# Mutating a minibinder against a NADAR family protein

The target was a NADAR family protein.

Target sequence: MNIDSFRGEHAFLSNFYECQLTYNNFTYLNVEAAFQAQKCPGSESRFTNLLPSPAKKLGRKVDLHPDWEKVKVQIMREILKIKFQNEELKEKLKATKEAELIEGNTWGDTFWGVSRGNGKNMLGKLLMEIRKEL

Starting binder sequence: SRRELLRRVYRRIIEVYEAVEGQGATSEQILAMTLARADPEEARLIRRMGELMDFPDGQTIDYLKDLLAELQ

The two are predicted to dock like this:
């Protein structure tokens, strides 16, 4: 069984899902804001009140960490581990059992997800890794 | 009501985006098309969302679709 749309009953798998989380002493309203904030260390406070779309927009404008491409997967892993310490979200993730988790998207993200049959699905891989450790 | 205002605005943004999807439309173009038939209350909200949101981004549009479904 595949879950290939992080919407509807599976919206909790999306980085856009509302969930308050604290990462390195800053509290964000969602995973997307937490992740984007790490692109420019020192700019975290600019992201703490942002919804996901504004956070994504701001993240494109900051001065990117020189090692960003090397650290972004580990940063995402750490943030997602914190997200799924929430008991309700943990139970929802467990309920997906052995399903393959695929961030299917129409906007061309082939690193974090799969778009038009192509992509590394790194978000789905991290979610399945975390699920295995619950 | 605020709920009805949000429903109208979200629906219009989604419709405009889908009508021009794949044509390289900019945020400014999507905003202008969305404003074209907006009443003053709708226009104020649409402009505010245009300042905050990333309208050419399909992920943002999917997010609005989910918010709209919750308002039903």
């Amino acid at each position: 069984m595949n879950i290939d749309s992080f919407r509807g009953e599976h919206a909790f798998l999306s980085n856009f899902y509302e969930c308050q989380l604290t990462y390195n002493n800053f509290t964000y309203l969602n995973v997307e804001a937490a992740f984007q904030a790490q692109k420019c260390p020192g700019s975290e406070s600019r992201f703490t009140n942002l919804l996901p779309s504004p956070a994504k927009k701001l993240g494109r404008k900051v001065d990117l960490h020189p090692d960003w491409e090397k650290v972004k997967v580990q940063i995402m892993r750490e943030i997602l581990k914190i997200k799924f310490q929430n008991e309700e979200l943990k139970e929802k993730l467990k309920a997906t059992k052995e399903a393959e988790l695929i961030e299917g998207n129409t906007w061309g993200d082939t690193f974090w997800g799969v778009s038009r049959g192509n992509g590394k699905n790194m978000l789905g891989k991290l979610l399945m890794e975390i699920r295995k450790e619950l | 009501s605020r709920r009805e205002l949000l429903r109208r605005v979200y629906r219009r943004i989604i419709e405009v985006y889908e009508a021009v999807e794949g044509q390289g439309a900019t945020s400014e173009q999507i905003l202008a098309m969305t404003l074209a038939r907006a009443d003053p209350e709708e226009a104020r909200l649409i402009r505010r969302m245009g300042e905050l949101m990333d309208f050419p981004d399909g992920q943002t549009i999917d997010y609005l679709k989910d918010l709209l479904a919750e308002l039903q």

Every structure and every change in binding described here was computed, not measured.

## Variant 1: D57S

The complex between the target and the binder bearing D57S was predicted to be far looser than with the starting design. Binder D57, a loop residue, had rested against target K56 and formed a salt bridge with it. Serine is shorter and uncharged, so losing that pairing was the likely cause, although the variant could not be placed reliably on the target. The starting design remained the current lead.

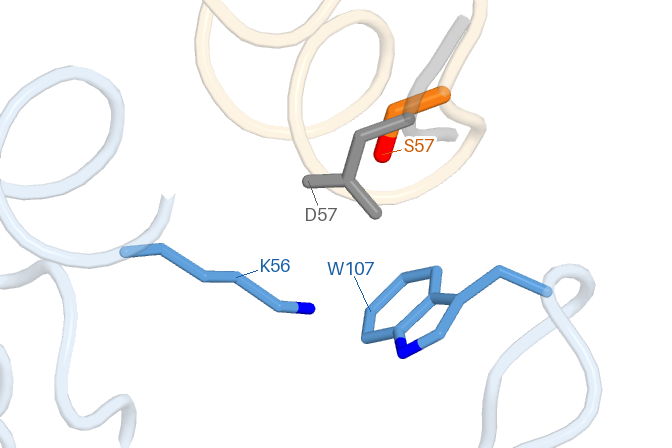
Binder mutation D57S, with the old side chain in gray, the new one in orange, and target K56 and W107 in blue. These views use one predicted model apiece and draw its polar contacts as dashes; the text goes by what most predictions agree on, which may be fewer bonds.

## Variant 2: Y10F/R37E/D62F

With Y10F/R37E/D62F, the complex was predicted to form less readily than with the current lead. Binder Y10 in helix 1 and R37 in helix 2 had made no lasting target contact, whereas D62 in helix 4 had formed a salt bridge with target R7. Phenylalanine cannot keep that bridge, but with no dependable model of the complex and three mutations together, none could be blamed individually. All were dropped.

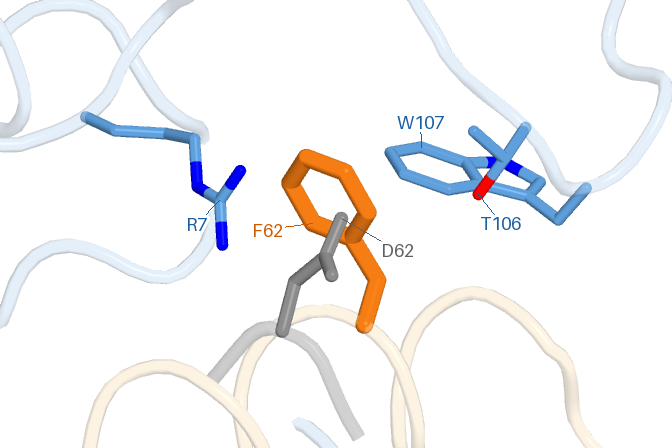
Binder mutation D62F with target R7, T106 and W107.

## Variant 3: D54Y/Q59Y/D66Q

Carrying D54Y/Q59Y/D66Q, the binder formed a far weaker predicted interaction than the current lead. Binder D54 in the loop and D66 in helix 4 had made salt bridges with target R60 and R7, respectively. Binder Q59, also in helix 4, had lain against target F16 and W107 while hydrogen bonding to K56. Removing acids and adding bulky rings plausibly suited this basic surface poorly, but the new arrangement was too uncertain to interpret. The lead was unchanged.

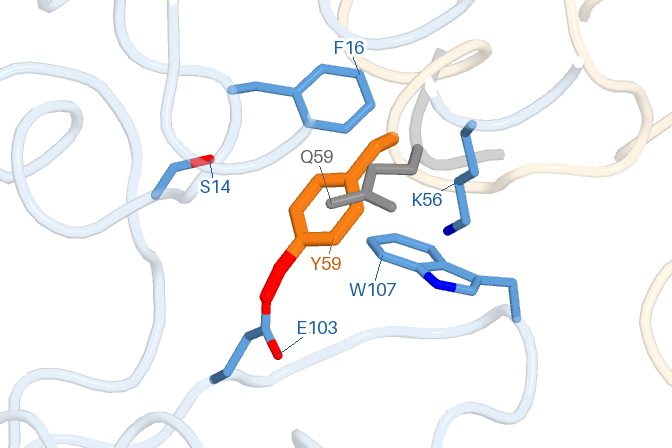
Binder mutation Q59Y with target S14, F16, K56, E103 and W107.

## Variant 4: L52E

Introducing L52E was predicted to raise binding to the target. Binder L52 in helix 3 had only grazed target S53, P54 and K57, and the glutamate likewise just brushed P54 and K57. Next door, binder E51 gained a backbone hydrogen bond to target K57, while binder D66 stopped packing against target R7. An added negative charge near a lysine may have helped even without a direct salt bridge. This variant became the current lead.

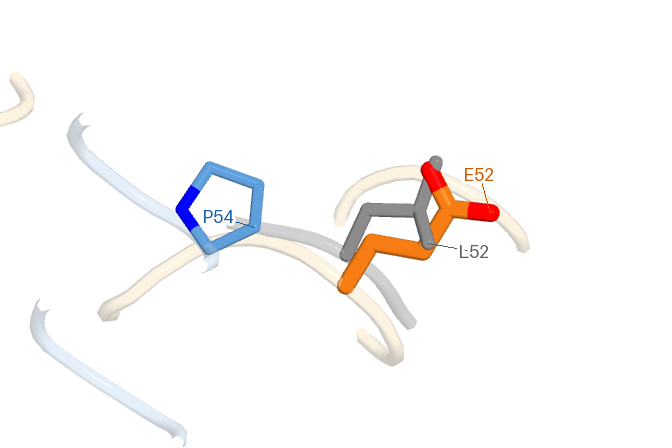
Binder mutation L52E with target P54.

## Variant 5: D66E

The D66E variant, built from the current lead, was the weaker binder in the prediction. Binder D66 had formed a salt bridge with target R7; the longer glutamate instead hydrogen bonded to the backbone of target G8 and touched A11. Binder D62 gained contact with target W107, and binder G50 lost its backbone hydrogen bond to target K57. The new contacts apparently did not repay the losses, and aspartate was kept.

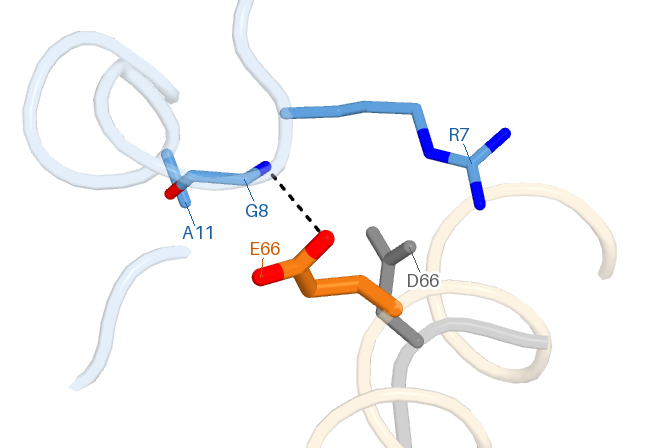
Binder mutation D66E with target R7, G8 and A11.

## Variant 6: P56D

When P56D was introduced into the current lead, predicted binding improved greatly. Neither proline nor aspartate at this loop position made a persistent target contact, so direct contacts did not explain the gain. Nearby, binder D54 acquired a salt bridge with target K57 and lost its backbone hydrogen bond to target S53. Replacing the rigid proline may have let the loop settle differently, and the extra acid may have complemented the target's basic patch. The current lead now carried L52E/P56D.

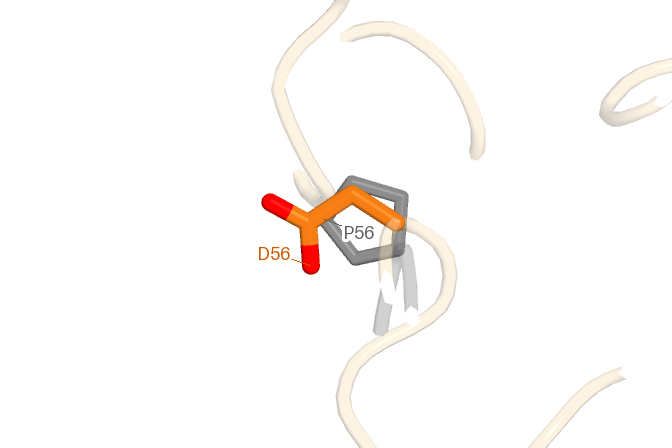
Binder mutation P56D, with no target residue close enough to be drawn.

## Variant 7: A25K/E52L/D62L

With the binder bearing A25K/E52L/D62L, the modelled complex was tighter than with the current lead. Binder position 25, in a loop, had no stable target contact before or after, and position 52 lay against target P54 as either glutamate or leucine. Binder L62 gave up the aspartate's salt bridge with target R7 but packed against both R7 and W107.

Leucine suits a tryptophan ring and the hydrocarbon stem of an arginine, which offered a plausible explanation, though no variant isolated D62L. All three mutations were carried forward, returning position 52 to its original leucine.

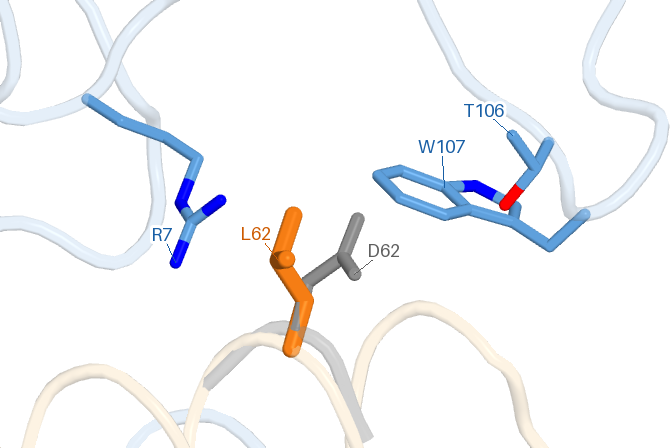
Binder mutation D62L with target R7, T106 and W107.

## Variant 8: D66E

Upon D66E in this newer lead, the complex was expected to form less readily. This time binder E66 kept the salt bridge with target R7, so the contacts did not account for the decline. Glutamate's additional flexible bond may have made the same pairing more costly. Aspartate, now preferred in two backgrounds, stayed.

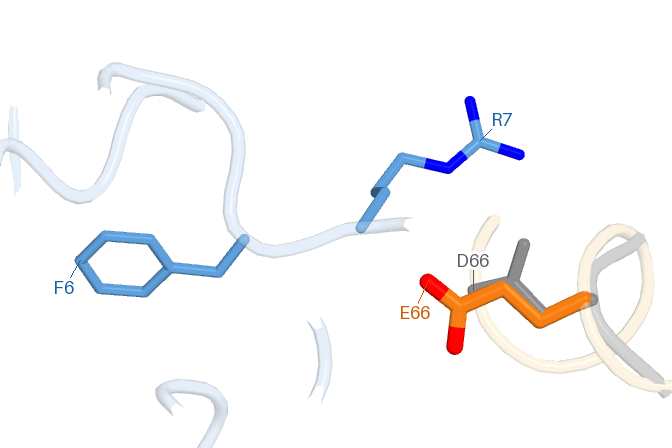
Binder mutation D66E with target F6 and R7.

## Variant 9: L52K

Carrying L52K, the binder made a weaker computed interaction than the current lead. Binder L52 had sat against target P54, whereas lysine only skimmed S53, P54 and K57. Light contact alone was an unlikely explanation, since glutamate had touched just as lightly when it helped in variant 4. Charge fitted both results better, because target K57 would attract an acid and repel another lysine. Leucine was retained.

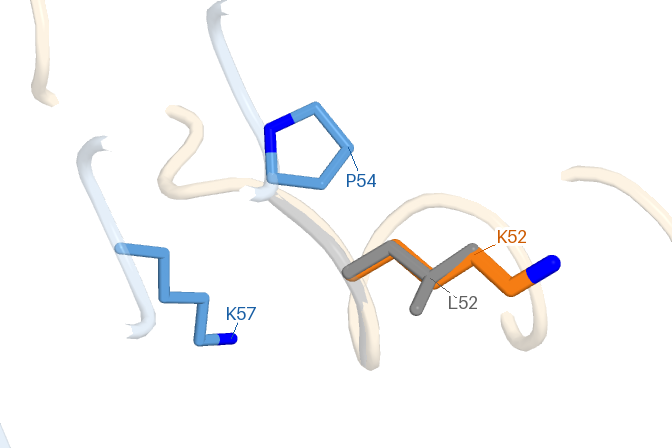
Binder mutation L52K with target P54 and K57.

## Variant 10: Q59L

Introducing Q59L lowered predicted binding relative to the current lead. Leucine preserved the packing against target F16 and W107 but could not reproduce glutamine's hydrogen bond to target K56. Binder E21 and D54 gained contacts with target T106 and R60, respectively, while binder E51, L52 and M53 lost contacts with target K57, P54 and S53. The site appeared to reward a polar tip as well as packing, and glutamine stayed.

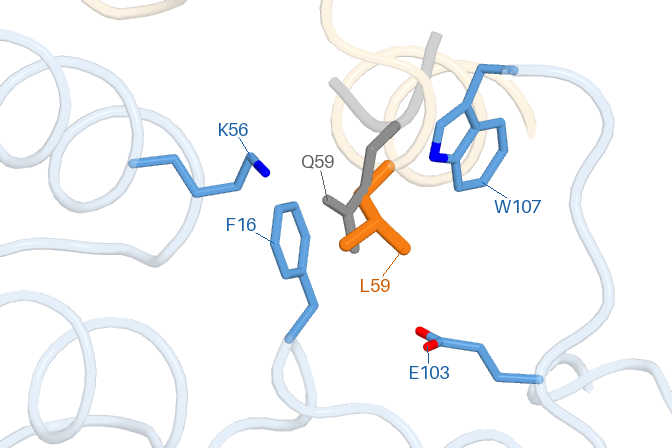
Binder mutation Q59L with target F16, K56, E103 and W107.

## Variant 11: D57S

The D57S variant, this time built from the current lead, was predicted to be much the weaker binder. Binder D57 had by now been bridging to both target K56 and R60, and serine held no lasting contact at all. Binder Q59 gained packing against target K56, while binder T60 lost its packing against target S53. This supported the reading of variant 1, that the loop needed a carboxylate here. The mutation was discarded.

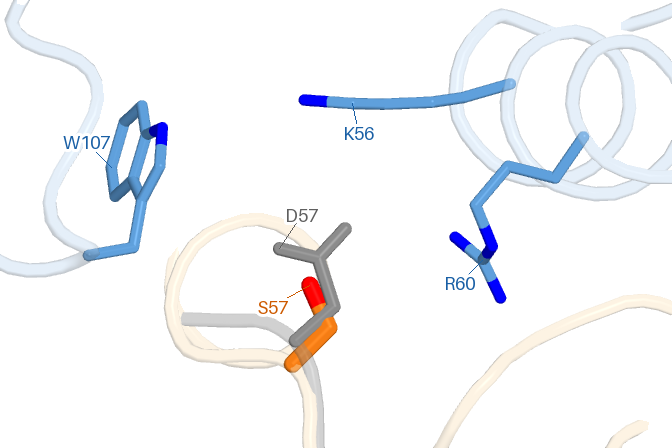
Binder mutation D57S with target K56, R60 and W107.

## Variant 12: D57Q

When D57Q was introduced into the current lead, predicted binding weakened sharply, and no trustworthy bound arrangement emerged. Glutamine is longer than serine and can hydrogen bond, but it too lacks the charge for salt bridges with target K56 and R60. Similar results from a short and a long neutral residue pointed to charge as the missing property. Binder D57 was kept.

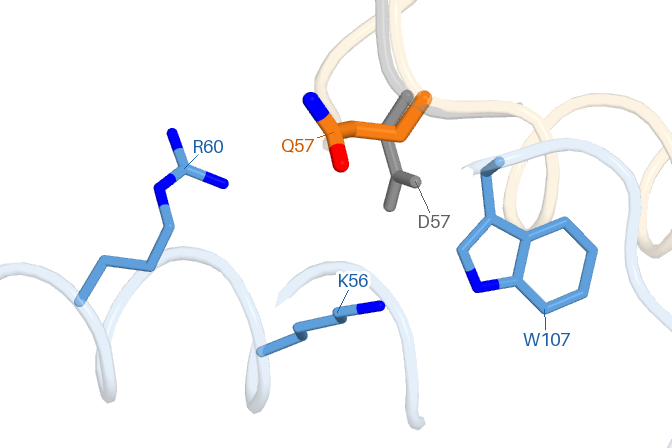
Binder mutation D57Q with target K56, R60 and W107.

## Variant 13: D54S/L62I/K65H

The complex with the binder bearing D54S/L62I/K65H was modelled as far looser than with the current lead. Binder S54 offered a hydrogen bond to target R60 in place of salt bridges with K57 and R60. In helix 4, binder I62 kept leucine's partners, target R7 and W107, and H65 touched R7 as faintly as lysine had. Binder E51, L52 and M53 also lost contacts. D54S was the likeliest cause, though it was not tested alone, and the set was dropped.

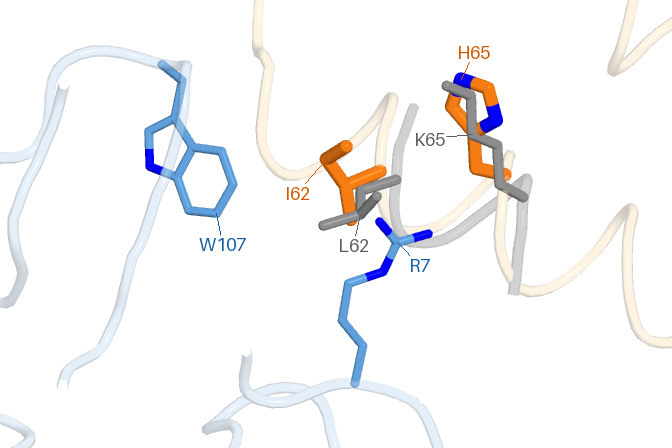
Binder mutations L62I/K65H with target R7 and W107.

## Variant 14: D66V

With D66V, the complex was computed to form less readily than with the current lead. The salt bridge from binder D66 to target R7 disappeared, and valine found no steady partner. Farther away, binder L52 and M53 lost their packing against target P54. A small nonpolar side chain seemed to have little to offer at this position, so aspartate remained.

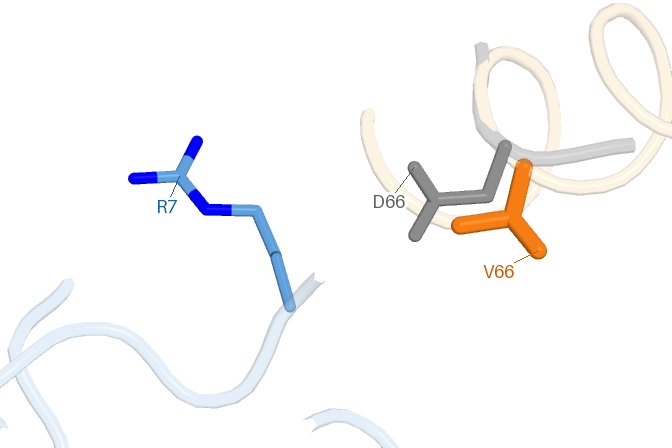
Binder mutation D66V with target R7.

## Variant 15: L62Y

Carrying L62Y, the binder was predicted to interact far more weakly than the current lead. Tyrosine still lay against target R7 and W107 and even added a backbone hydrogen bond to R7. However, binder M53 lost contact with target P54, as did binder Y63 with target S53. The large ring may have fitted locally only by shifting the rest of the interface. Leucine was kept.

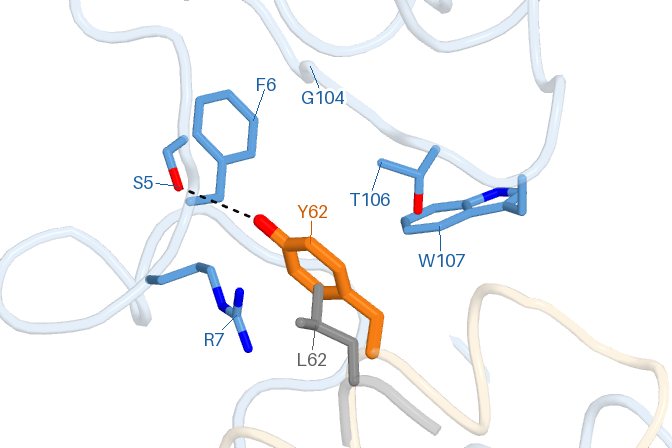
Binder mutation L62Y with target S5, F6, R7, G104, T106 and W107.

## Variant 16: E51I/D54Y/L62N

Introducing E51I/D54Y/L62N greatly lowered expected binding. Binder position 51 in helix 3 kept its hydrogen bond to target K57, a backbone interaction that needs no particular side chain. Binder Y54 leaned on target K57 and R60 without the former salt bridges, and binder N62 touched target R7 but no longer W107. Binder M53 also came away from target P54. Lost charge pairing and lost nonpolar contact could both have contributed, and the current lead stood.

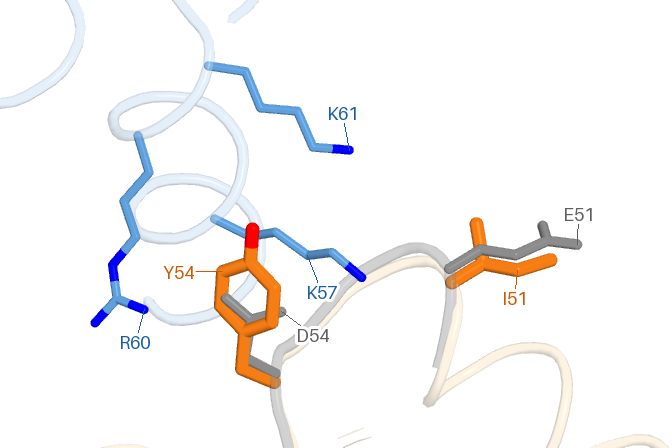
Binder mutations E51I/D54Y with target K57, R60 and K61.

## Variant 17: G58F

Built from the current lead, the G58F variant was by far the weaker binder in the prediction. Binder G58 in helix 4 had made only glancing contact with target W107. Phenylalanine reached target T106 instead, and neighbouring binder D57 lost its packing against target K56. Glycine's small size or backbone freedom may have helped position that aspartate. The mutation was not kept.

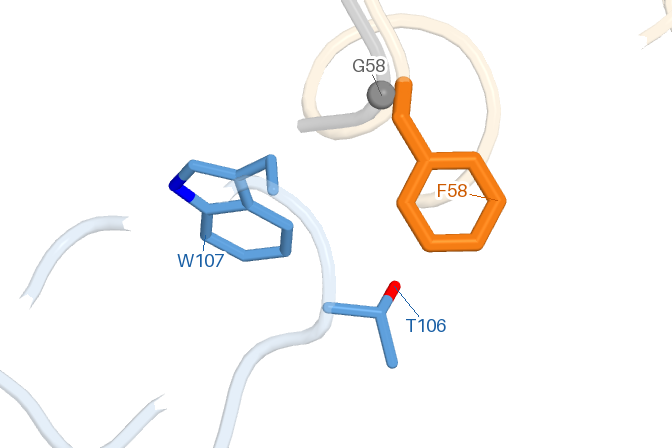
Binder mutation G58F with target T106 and W107.

## Variant 18: M53Y

When M53Y was introduced into the current lead, computed binding fell steeply. Like the methionine in this binder loop, tyrosine rested on target S53 and P54, and it added a backbone hydrogen bond to K57. Binder L52 lost its contact with target P54, which hardly explained so large a drop. A flexible methionine may have followed the target helix better than a rigid ring could. Methionine stayed.

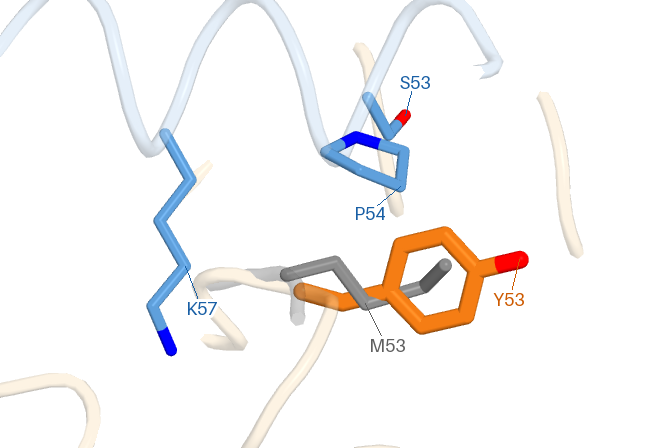
Binder mutation M53Y with target S53, P54 and K57.

## Variant 19: D54Y

The complex with the binder bearing D54Y alone was predicted to be far looser than with the current lead. Tyrosine lay against target K57 and R60 but could not form aspartate's salt bridges, and binder M53 lost contact with target P54. This isolated a mutation shared by variants 3 and 16 and suggested that touching these basic residues was no substitute for pairing with their charges. It was discarded.

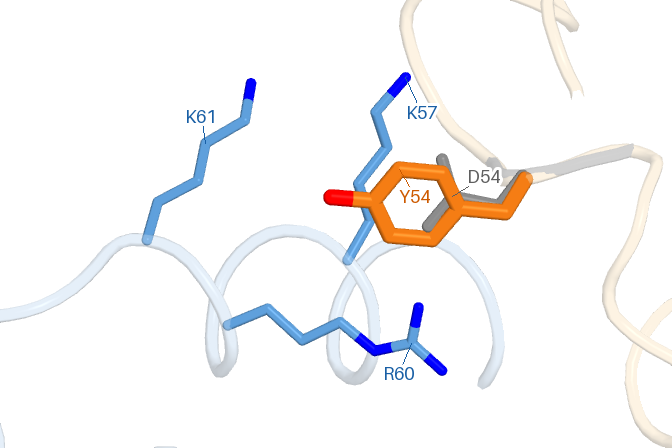
Binder mutation D54Y with target K57, R60 and K61.

## The final design

The best design was variant 7, which differed from the start by A25K/P56D/D62L. It was predicted to bind far better than the starting design, and its interface was modelled with confidence.

Final binder sequence: SRRELLRRVYRRIIEVYEAVEGQGKTSEQILAMTLARADPEEARLIRRMGELMDFDDGQTILYLKDLLAELQ

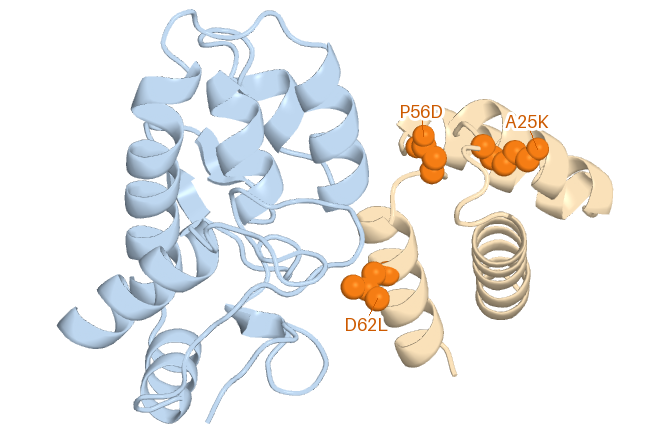
The whole final complex, with the target in pale blue, the binder in pale orange and the side chains that differ from the start as orange spheres.

## What this target wants from a binder

Above all, the predictions favored an acidic binder loop facing target K56, K57 and R60. Binder D54 and D57 supplied the salt bridges, and every variant that neutralized either fared far worse. Aspartate was also strongly favored over proline at binder position 56, despite making no steady contact itself.

Beside that loop, the favored design paired the backbone of binder G50 and E51 with target K57 and laid a flexible M53 over target S53 and P54. Binder position 52 accepted leucine or glutamate, with glutamate ahead in the only direct comparison.

Along binder helix 4, the predictions favored a tiny G58, a Q59 able to pack against target F16 and W107 while hydrogen bonding to K56, and a short acid at position 66 for target R7. A medium-sized nonpolar L62 against target R7 and W107 belonged to the best combination, though its own contribution was not isolated. Binder T60 engaged target S53, and binder Y63 covered target F16, P52 and S53, but neither was varied.

The changes to avoid in the binder, according to the predictions, were neutral residues at 54 or 57, aromatic rings at 53, 58 or 62, lysine at 52, loss of the polar tip at 59, and a longer or nonpolar side chain at 66.